The target was a lysozyme inhibitor of the LprI family from Enterobacterales, possibly a single domain of the protein.

Target sequence: MSVKHRGKSMLFLVLFSALWLQQGRAASFDCAQAHTEDEVAVCHTPALNDLDVQMATEYRLLRGLVAMGQAGNMVDDQRQWLVARRRCGNQEACLLTRYRERLHQLNDVYQGLDRPR

Starting binder, a 120-residue nanobody: QVQLQESGGGLVQPGGSLRLSCTASESLSSLFLVGWYRQISGKERELVARILIKYGLTDYSDSVKGRFTITRDNTKNTVYLQMNSLKRGDTAVYYCNAKPVDGPSSSSIWGQGTQVTVSS

Structure prediction before any mutation:
Amino acid sequence: MSVKHRGKSMLFLVLFSALWLQQGRAASFDCAQAHTEDEVAVCHTPALNDLDVQMATEYRLLRGLVAMGQAGNMVDDQRQWLVARRRCGNQEACLLTRYRERLHQLNDVYQGLDRPR
Amino acid sequence: QVQLQESGGGLVQPGGSLRLSCTASESLSSLFLVGWYRQISGKERELVARILIKYGLTDYSDSVKGRFTITRDNTKNTVYLQMNSLKRGDTAVYYCNAKPVDGPSSSSIWGQGTQVTVSS
């Protein structure tokens, strides 16, 4: 008579869950280095973290697509936007608005580049 | 808040030209994007042309490419729309729109509009 009731262990869910938690990473900065209220909020708010990943990715790609003089403009615009984000403090609604505005601006830059002459 | 003043509209024959002006009450450097939109009677506003002020990059609707040119003059705080080879289908109210560098997207700024009529 074979014994088959030694069921599956449930321990794998704990390890898998820990691996799926994206900790300490926004795409534009290291969350272990977060010091300001806005950075801390981005690191602890999944919706803001997702927007930061999207924004940082689009920014990096566009910097590689623009002409050399335009790359400097993008760096200056990003720095100014980070100042504006910091003014939000930890206020989620303010931060969400800032990220959505920046994504629109990045799209506006893209639309100016992606047209055949 | 920045205010926009449009001018240069009027009546013109088919094939003619007009230049629209959009003058800002502050330096253009405070603006990220300035665009011209038009509203044909009975339709929603549609993009005509836009310029990213700092970048100098331009974008045009397909219906105006090769005929319309958007430019800026930072010393006059003015954005121009040169409209050449005008067609009856270009008859509309033309609106200047601006998005500030720093501000919520809901703070988009509109001018009062200027009528362009292309008629024989």

The site lay on the target's helices, across residues from Q70 to A84 and from T97 to L113. It mixed acidic side chains (D77, E101, D108) with polar and hydrophobic ones. Nanobody numbering is sequential rather than by an antibody scheme. Every structure, gain and loss described here was a computational estimate, not a measurement. Each step was made from the baseline, the best design at that point.

## Step 1

The changes were F32→N + Y55→N + V101→L + S105→A. In CDR2, Y55 lay against target Q70, N73, M74 and V109 and hydrogen-bonded to D77. CDR1's F32 rested on target Q105, while the CDR3 backbone at V101 and S105 bonded to target Q105 and E101, respectively.

The variant's predicted binding fell far short of the baseline's, and no reliable pose emerged. Losing the aromatic rings probably removed much of the packing surface.

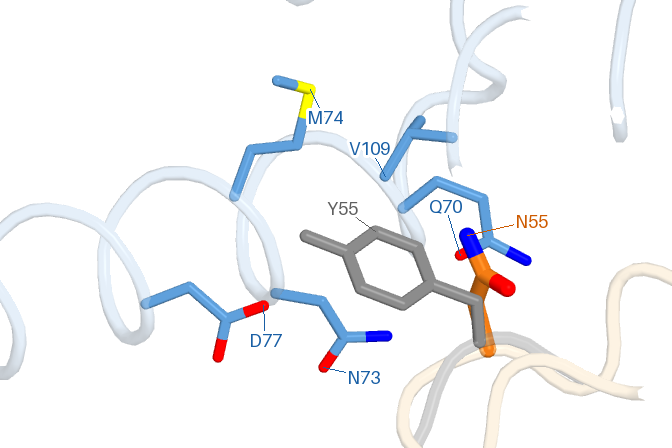
Y55→N overlaid on the baseline pose, with the old side chain gray, the new one orange, and target Q70, N73, M74, D77 and V109 blue. Only one of the repeated predictions is pictured each time, with dashes for its possible hydrogen bonds; some don't hold up in repeat predictions, and the text doesn't count them.

## Step 2

Next came F32→L + R50→N + D59→W + G103→H. F32 touched target Q105, and CDR2's R50 and D59 formed salt bridges with target D108 and R115, respectively. G103 in CDR3 grazed target R98 and E101.

With these changes, expected affinity dropped steeply. The binder could not be placed with confidence, possibly because the charge pairs were gone.

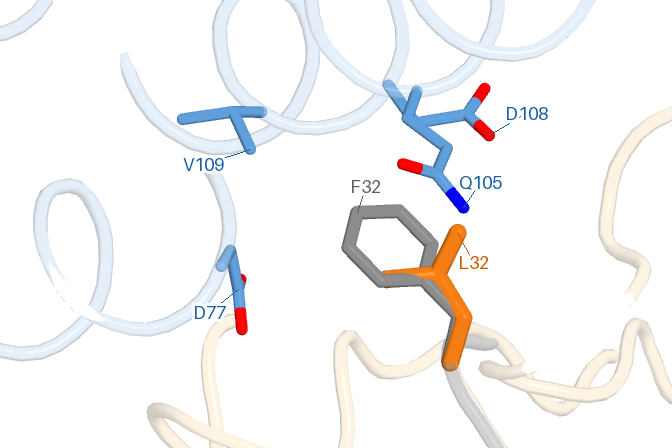
F32→L overlaid near target D77, Q105, D108 and V109.

## Step 3

This step combined L33→V + L52→F + P100→V + P104→K. L33 (CDR1) and L52 (CDR2) leaned on target D108, with L52 also reaching target V109. The CDR3 prolines only brushed the target.

The computed verdict was strongly destabilizing for binding. No dependable pose was found. Phenylalanine may have crowded the interface, or removing the prolines may have loosened CDR3.

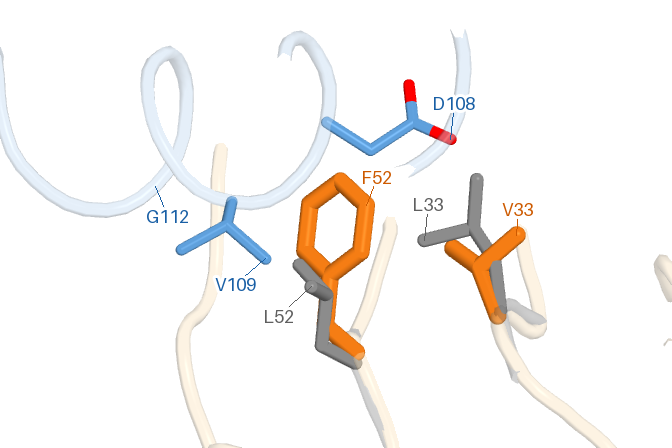
L52→F + L33→V overlaid near target D108, V109 and G112.

## Step 4

In R50→N + D102→Y + G103→R + S105→N, the binder's R50 had paired with target D108, and its D102 with target R87 and R98. G103 was marginal, and the S105 backbone bonded to target E101.

This variant was predicted to underperform the baseline by a wide margin. Its placement was uncertain, so lost salt bridges and added CDR3 bulk remained only candidate causes.

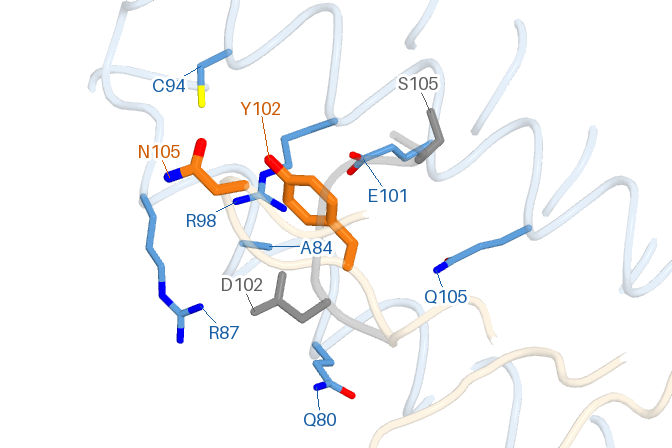
D102→Y + S105→N overlaid near target R87, R98 and E101.

## Step 5

The changes were R50→I + L52→H + T58→H + P104→Y. R50 and L52 both contacted target D108. T58 in CDR2 skimmed target G112, and P104 skimmed target T97 and E101.

Carrying these, the binder lost much of its modelled affinity and had no clear pose. Polar histidine may have suited target V109 less well than leucine did.

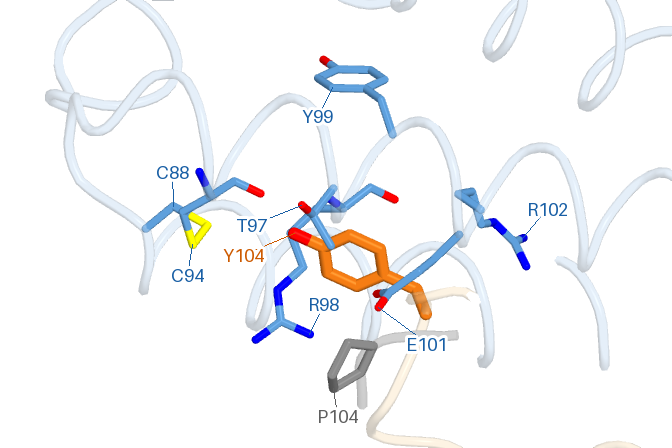
P104→Y overlaid near target T97, R98 and E101.

## Step 6

This variant carried K54→L + T58→K + K99→R + G103→R. K54 in CDR2 lay along target N73 and paired with target D77, while K99 in CDR3 paired with target D108. T58 and G103 hardly reached the target.

The prediction was a large destabilization of binding. No trustworthy contacts were available, but leucine could not have given target D77 a polar partner.

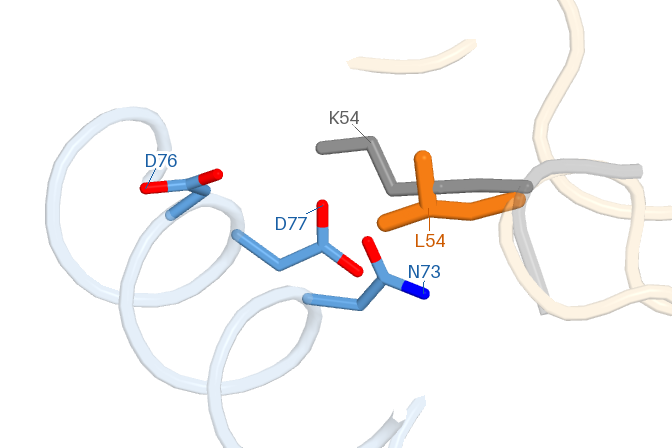
K54→L overlaid near target N73, D76 and D77.

## Step 7

Next was Y55→L + L57→I + D102→N + S108→N. Y55 sat among target Q70, M74, D77 and V109, and its CDR2 neighbor L57 covered target G112. D102 paired with target R87 and R98, and the binder's S108 had no steady contact.

Modelled binding trailed the baseline badly, without a settled pose. Loss of the tyrosine's ring and hydroxyl was a plausible contributor.

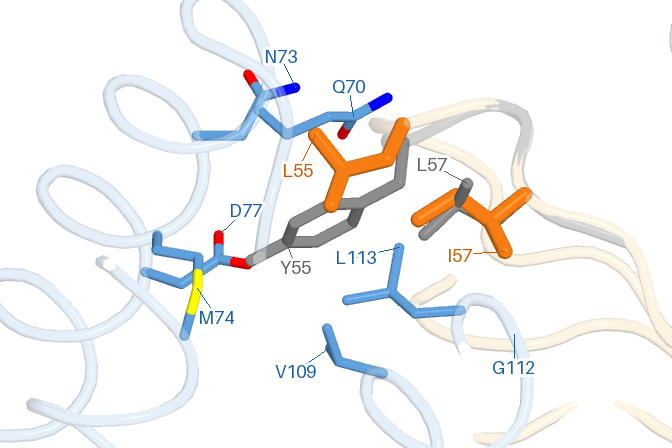
Y55→L + L57→I overlaid near target M74, D77, V109 and G112.

## Step 8

The set K54→E + D102→G + G103→M + S105→D altered the binder's partners for target D77 (K54), R87 and R98 (D102), and E101 (the S105 backbone), along with peripheral G103.

Affinity was predicted to fall sharply. No convincing pose resulted, and the new carboxylates may have been repelled by target D77 and E101.

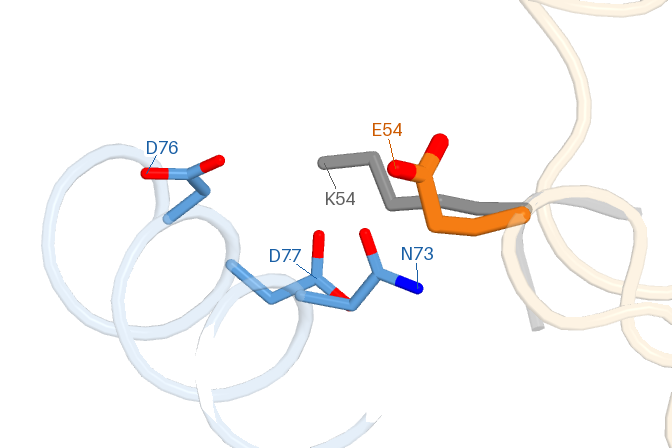
K54→E overlaid near target N73, D76 and D77.

## Step 9

The changes were R50→H + K54→R + D59→K + D102→N. Each old residue formed a salt bridge: R50 with target D108, K54 with target D77, D59 with target R115, and D102 with target R87 and R98.

The computed verdict was stabilizing for binding, and all four changes entered the baseline. R54 kept the bridge to target D77, packed against it, and bonded through its backbone to target N73. N102 hydrogen-bonded to target Q80, H50 only grazed target D108, and K59 had no steady partner. Elsewhere, L57 gained contact with target V109, while K99 and S105 lost their bonds to target D108 and E101.

A closer fit around target D77 may have helped, though the contacts did not fully explain a gain that came with losing salt bridges.

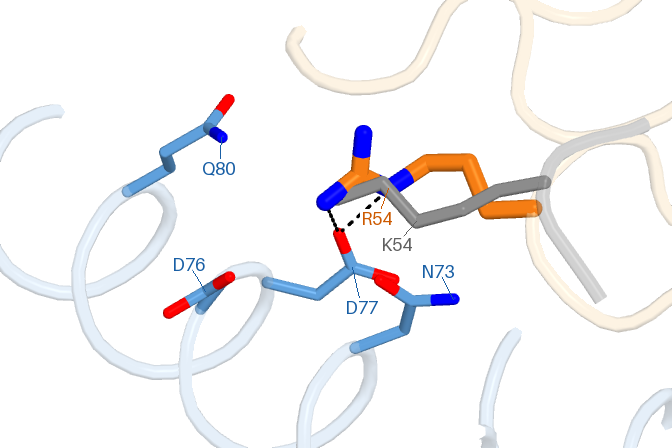
K54→R beside target N73, D76, D77 and Q80.

## Step 10

This step tried F32→V + L52→M + V101→G + S106→I. F32 and the V101 backbone engaged target Q105, L52 lay on target D108 and V109, and CDR3's S106 hydrogen-bonded to target E101.

In predicted binding, the variant greatly underperformed the new baseline. Its pose was unresolved, but smaller side chains at 32 and 101 might have left target Q105 poorly covered.

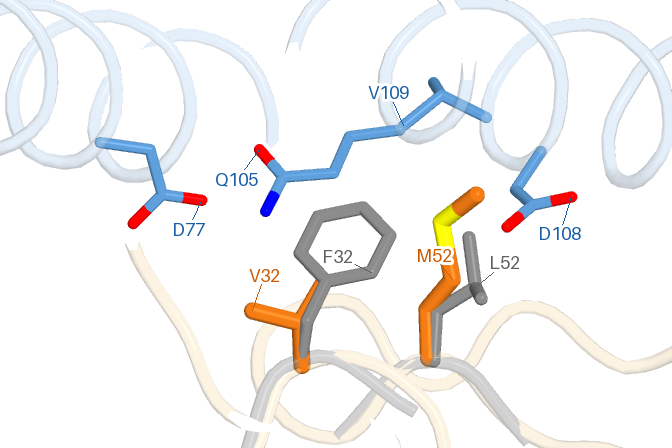
L52→M + F32→V overlaid near target Q105, D108 and V109.

## Step 11

In F32→N + H50→L + L52→E + P100→L, the main contacts involved were F32 on target Q105 and L52 on target D108 and V109. H50 and P100 touched the target only lightly.

With this set, expected affinity was far lower, and no reliable pose appeared. Glutamate at 52 would probably have put like charge beside target D108.

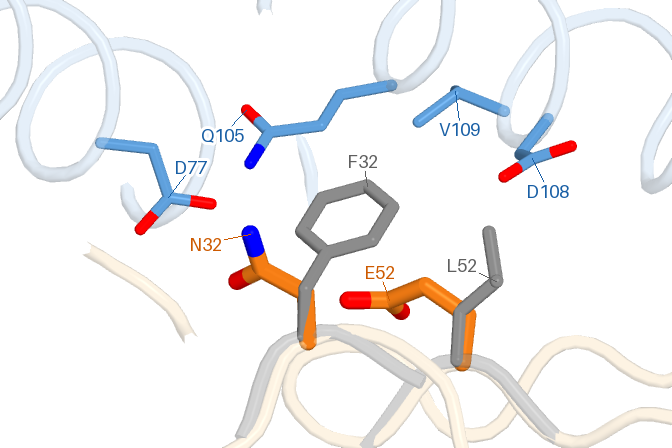
F32→N + L52→E overlaid near target Q105, D108 and V109.

## Step 12

Next came L33→R + R54→H + G103→S + S105→G. L33 by now only brushed target D108, R54 paired with target D77, and G103 and S105 lay loosely near target E101.

The modelled effect on binding was stabilizing, and all four changes were carried forward. R33 formed a salt bridge with target D108. H54 hydrogen-bonded to target D77 in place of the salt bridge, keeping the packing there and the backbone bond to target N73. S103 and G105 stayed marginal. Restoring a positive partner for target D108 was the likeliest reason, although no variant isolated it.

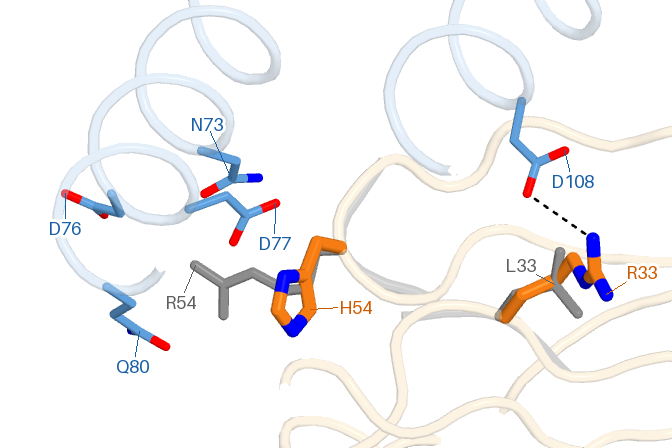
R54→H + L33→R beside target N73, D77 and D108.

## Step 13

The set R33→L + Y55→L + K59→D + G105→S restored three starting residues and replaced the tyrosine. R33 paired with target D108, and Y55 bonded to target D77 amid broad packing. K59 and G105 made little or no contact.

Predicted binding lagged far behind the baseline, with no dependable placement. Removing polar partners from target D77 and D108 together may have been the cause.

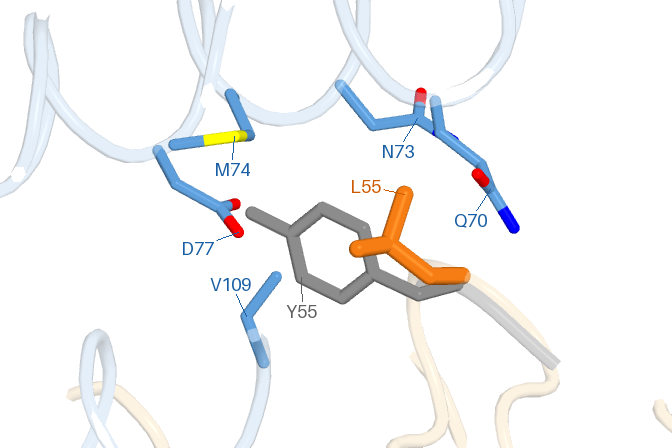
Y55→L overlaid near target Q70, N73, M74, D77 and V109.

## Step 14

The changes were F32→Y + Y55→F + V101→I + G105→S. F32 and the V101 backbone met target Q105, Y55 hydrogen-bonded to target D77, and G105 skimmed target T97 and E101.

With these in place, computed affinity fell. F55 preserved the ring's packing but lacked the hydroxyl to bond with target D77, and I101 lost the backbone bond to target Q105. New hydrogen bonds, from Y32 to the backbone of target Q105 and from K59 to target Q111, apparently did not compensate.

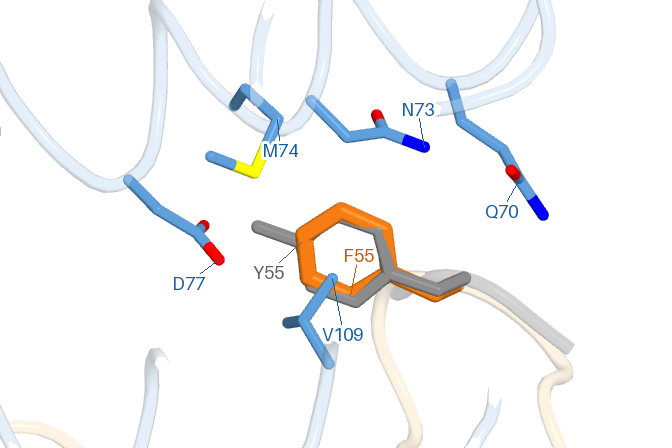
Y55→F beside target Q70, N73, M74, D77 and V109.

## Step 15

This variant carried L52→Y + Y55→N + V101→Y + G105→Y. L52 and Y55 shared target V109, with Y55 also spanning target Q70 to D77. The V101 backbone bonded to target Q105, and G105 was peripheral.

The predicted verdict was strongly destabilizing for binding, and the binder adopted a different pose. N55 bonded to the target backbone at Q111 and L113, Y52 met target D108, Q111 and G112, and Y105 lay on target D77, Q80 and W81. Removing the ring at 55 while adding rings elsewhere probably displaced the original fit.

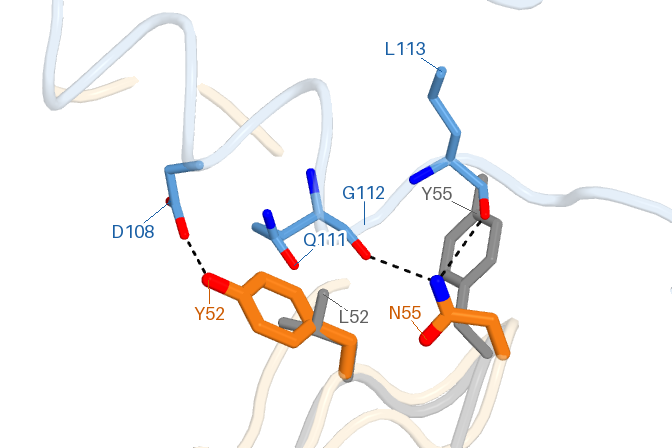
Y55→N + L52→Y near target D108, Q111, G112 and L113, with the old binder laid onto the new pose.

## Step 16

The changes were H54→K + Y55→L + G105→S + S106→G. H54 and Y55 both hydrogen-bonded to target D77, while G105 and S106 grazed target E101.

The variant underperformed the baseline in modelled binding. K54 formed a salt bridge with target D77, but the backbone bond to target N73 was gone. L55 still touched target Q70, N73, M74 and V109 without the tyrosine's hydrogen bonds, and L57 lost contact with target L113. Packing alone at 55 seemed a poorer substitute.

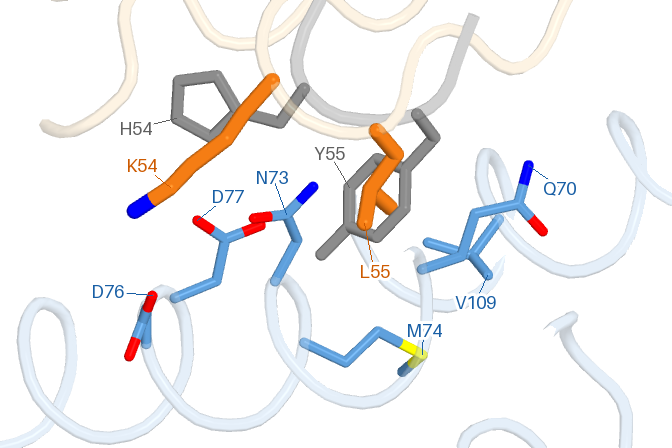
Y55→L + H54→K beside target Q70, N73, M74, D77 and V109.

## The best design

The design from step 12 was the best overall, with a confidently modelled interface and far better predicted binding than the start. It carried L33→R + R50→H + K54→H + D59→K + D102→N + G103→S + S105→G.

Final sequence: QVQLQESGGGLVQPGGSLRLSCTASESLSSLFRVGWYRQISGKERELVAHILIHYGLTKYSDSVKGRFTITRDNTKNTVYLQMNSLKRGDTAVYYCNAKPVNSPGSSSIWGQGTQVTVSS

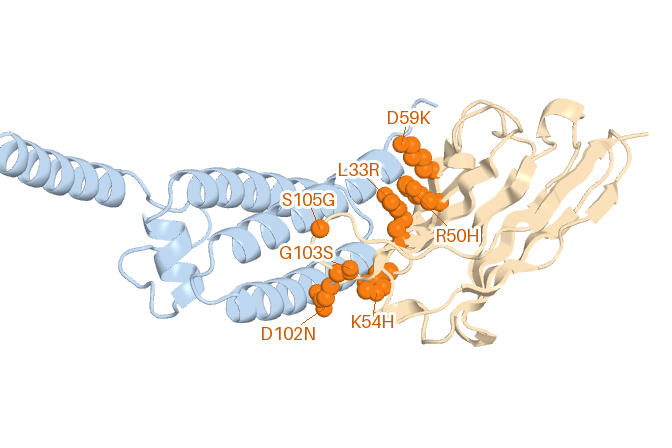
The whole final complex, with the target pale blue, the binder pale orange, and side chains that differ from the start as orange spheres.

## What the target wanted

Changes always came in groups, so preferences at single positions were inferences. The predictions favored an interface centered on CDR2, with tyrosine at 55 supplying both a ring for packing and a hydroxyl for target D77. Every variant that replaced it fared worse. Position 54 suited a hydrogen-bond donor for the same aspartate, histidine or arginine in the improved designs, and arginine at 33 suited target D108.

Around these, the predictions favored hydrophobic side chains: F32 on target Q105, L52 on target D108 and V109, and L57 on target V109, G112 and L113. In CDR3, the V101 backbone bonded to target Q105, while N102 and P104 rested on target A84 and R98. The starting salt bridges from binder positions 50, 59 and 102 were dispensable in at least one combination.

The predictions disfavored sets that put acidic residues at 52 or 54, replaced F32, L52 or Y55, or added bulky side chains to CDR3.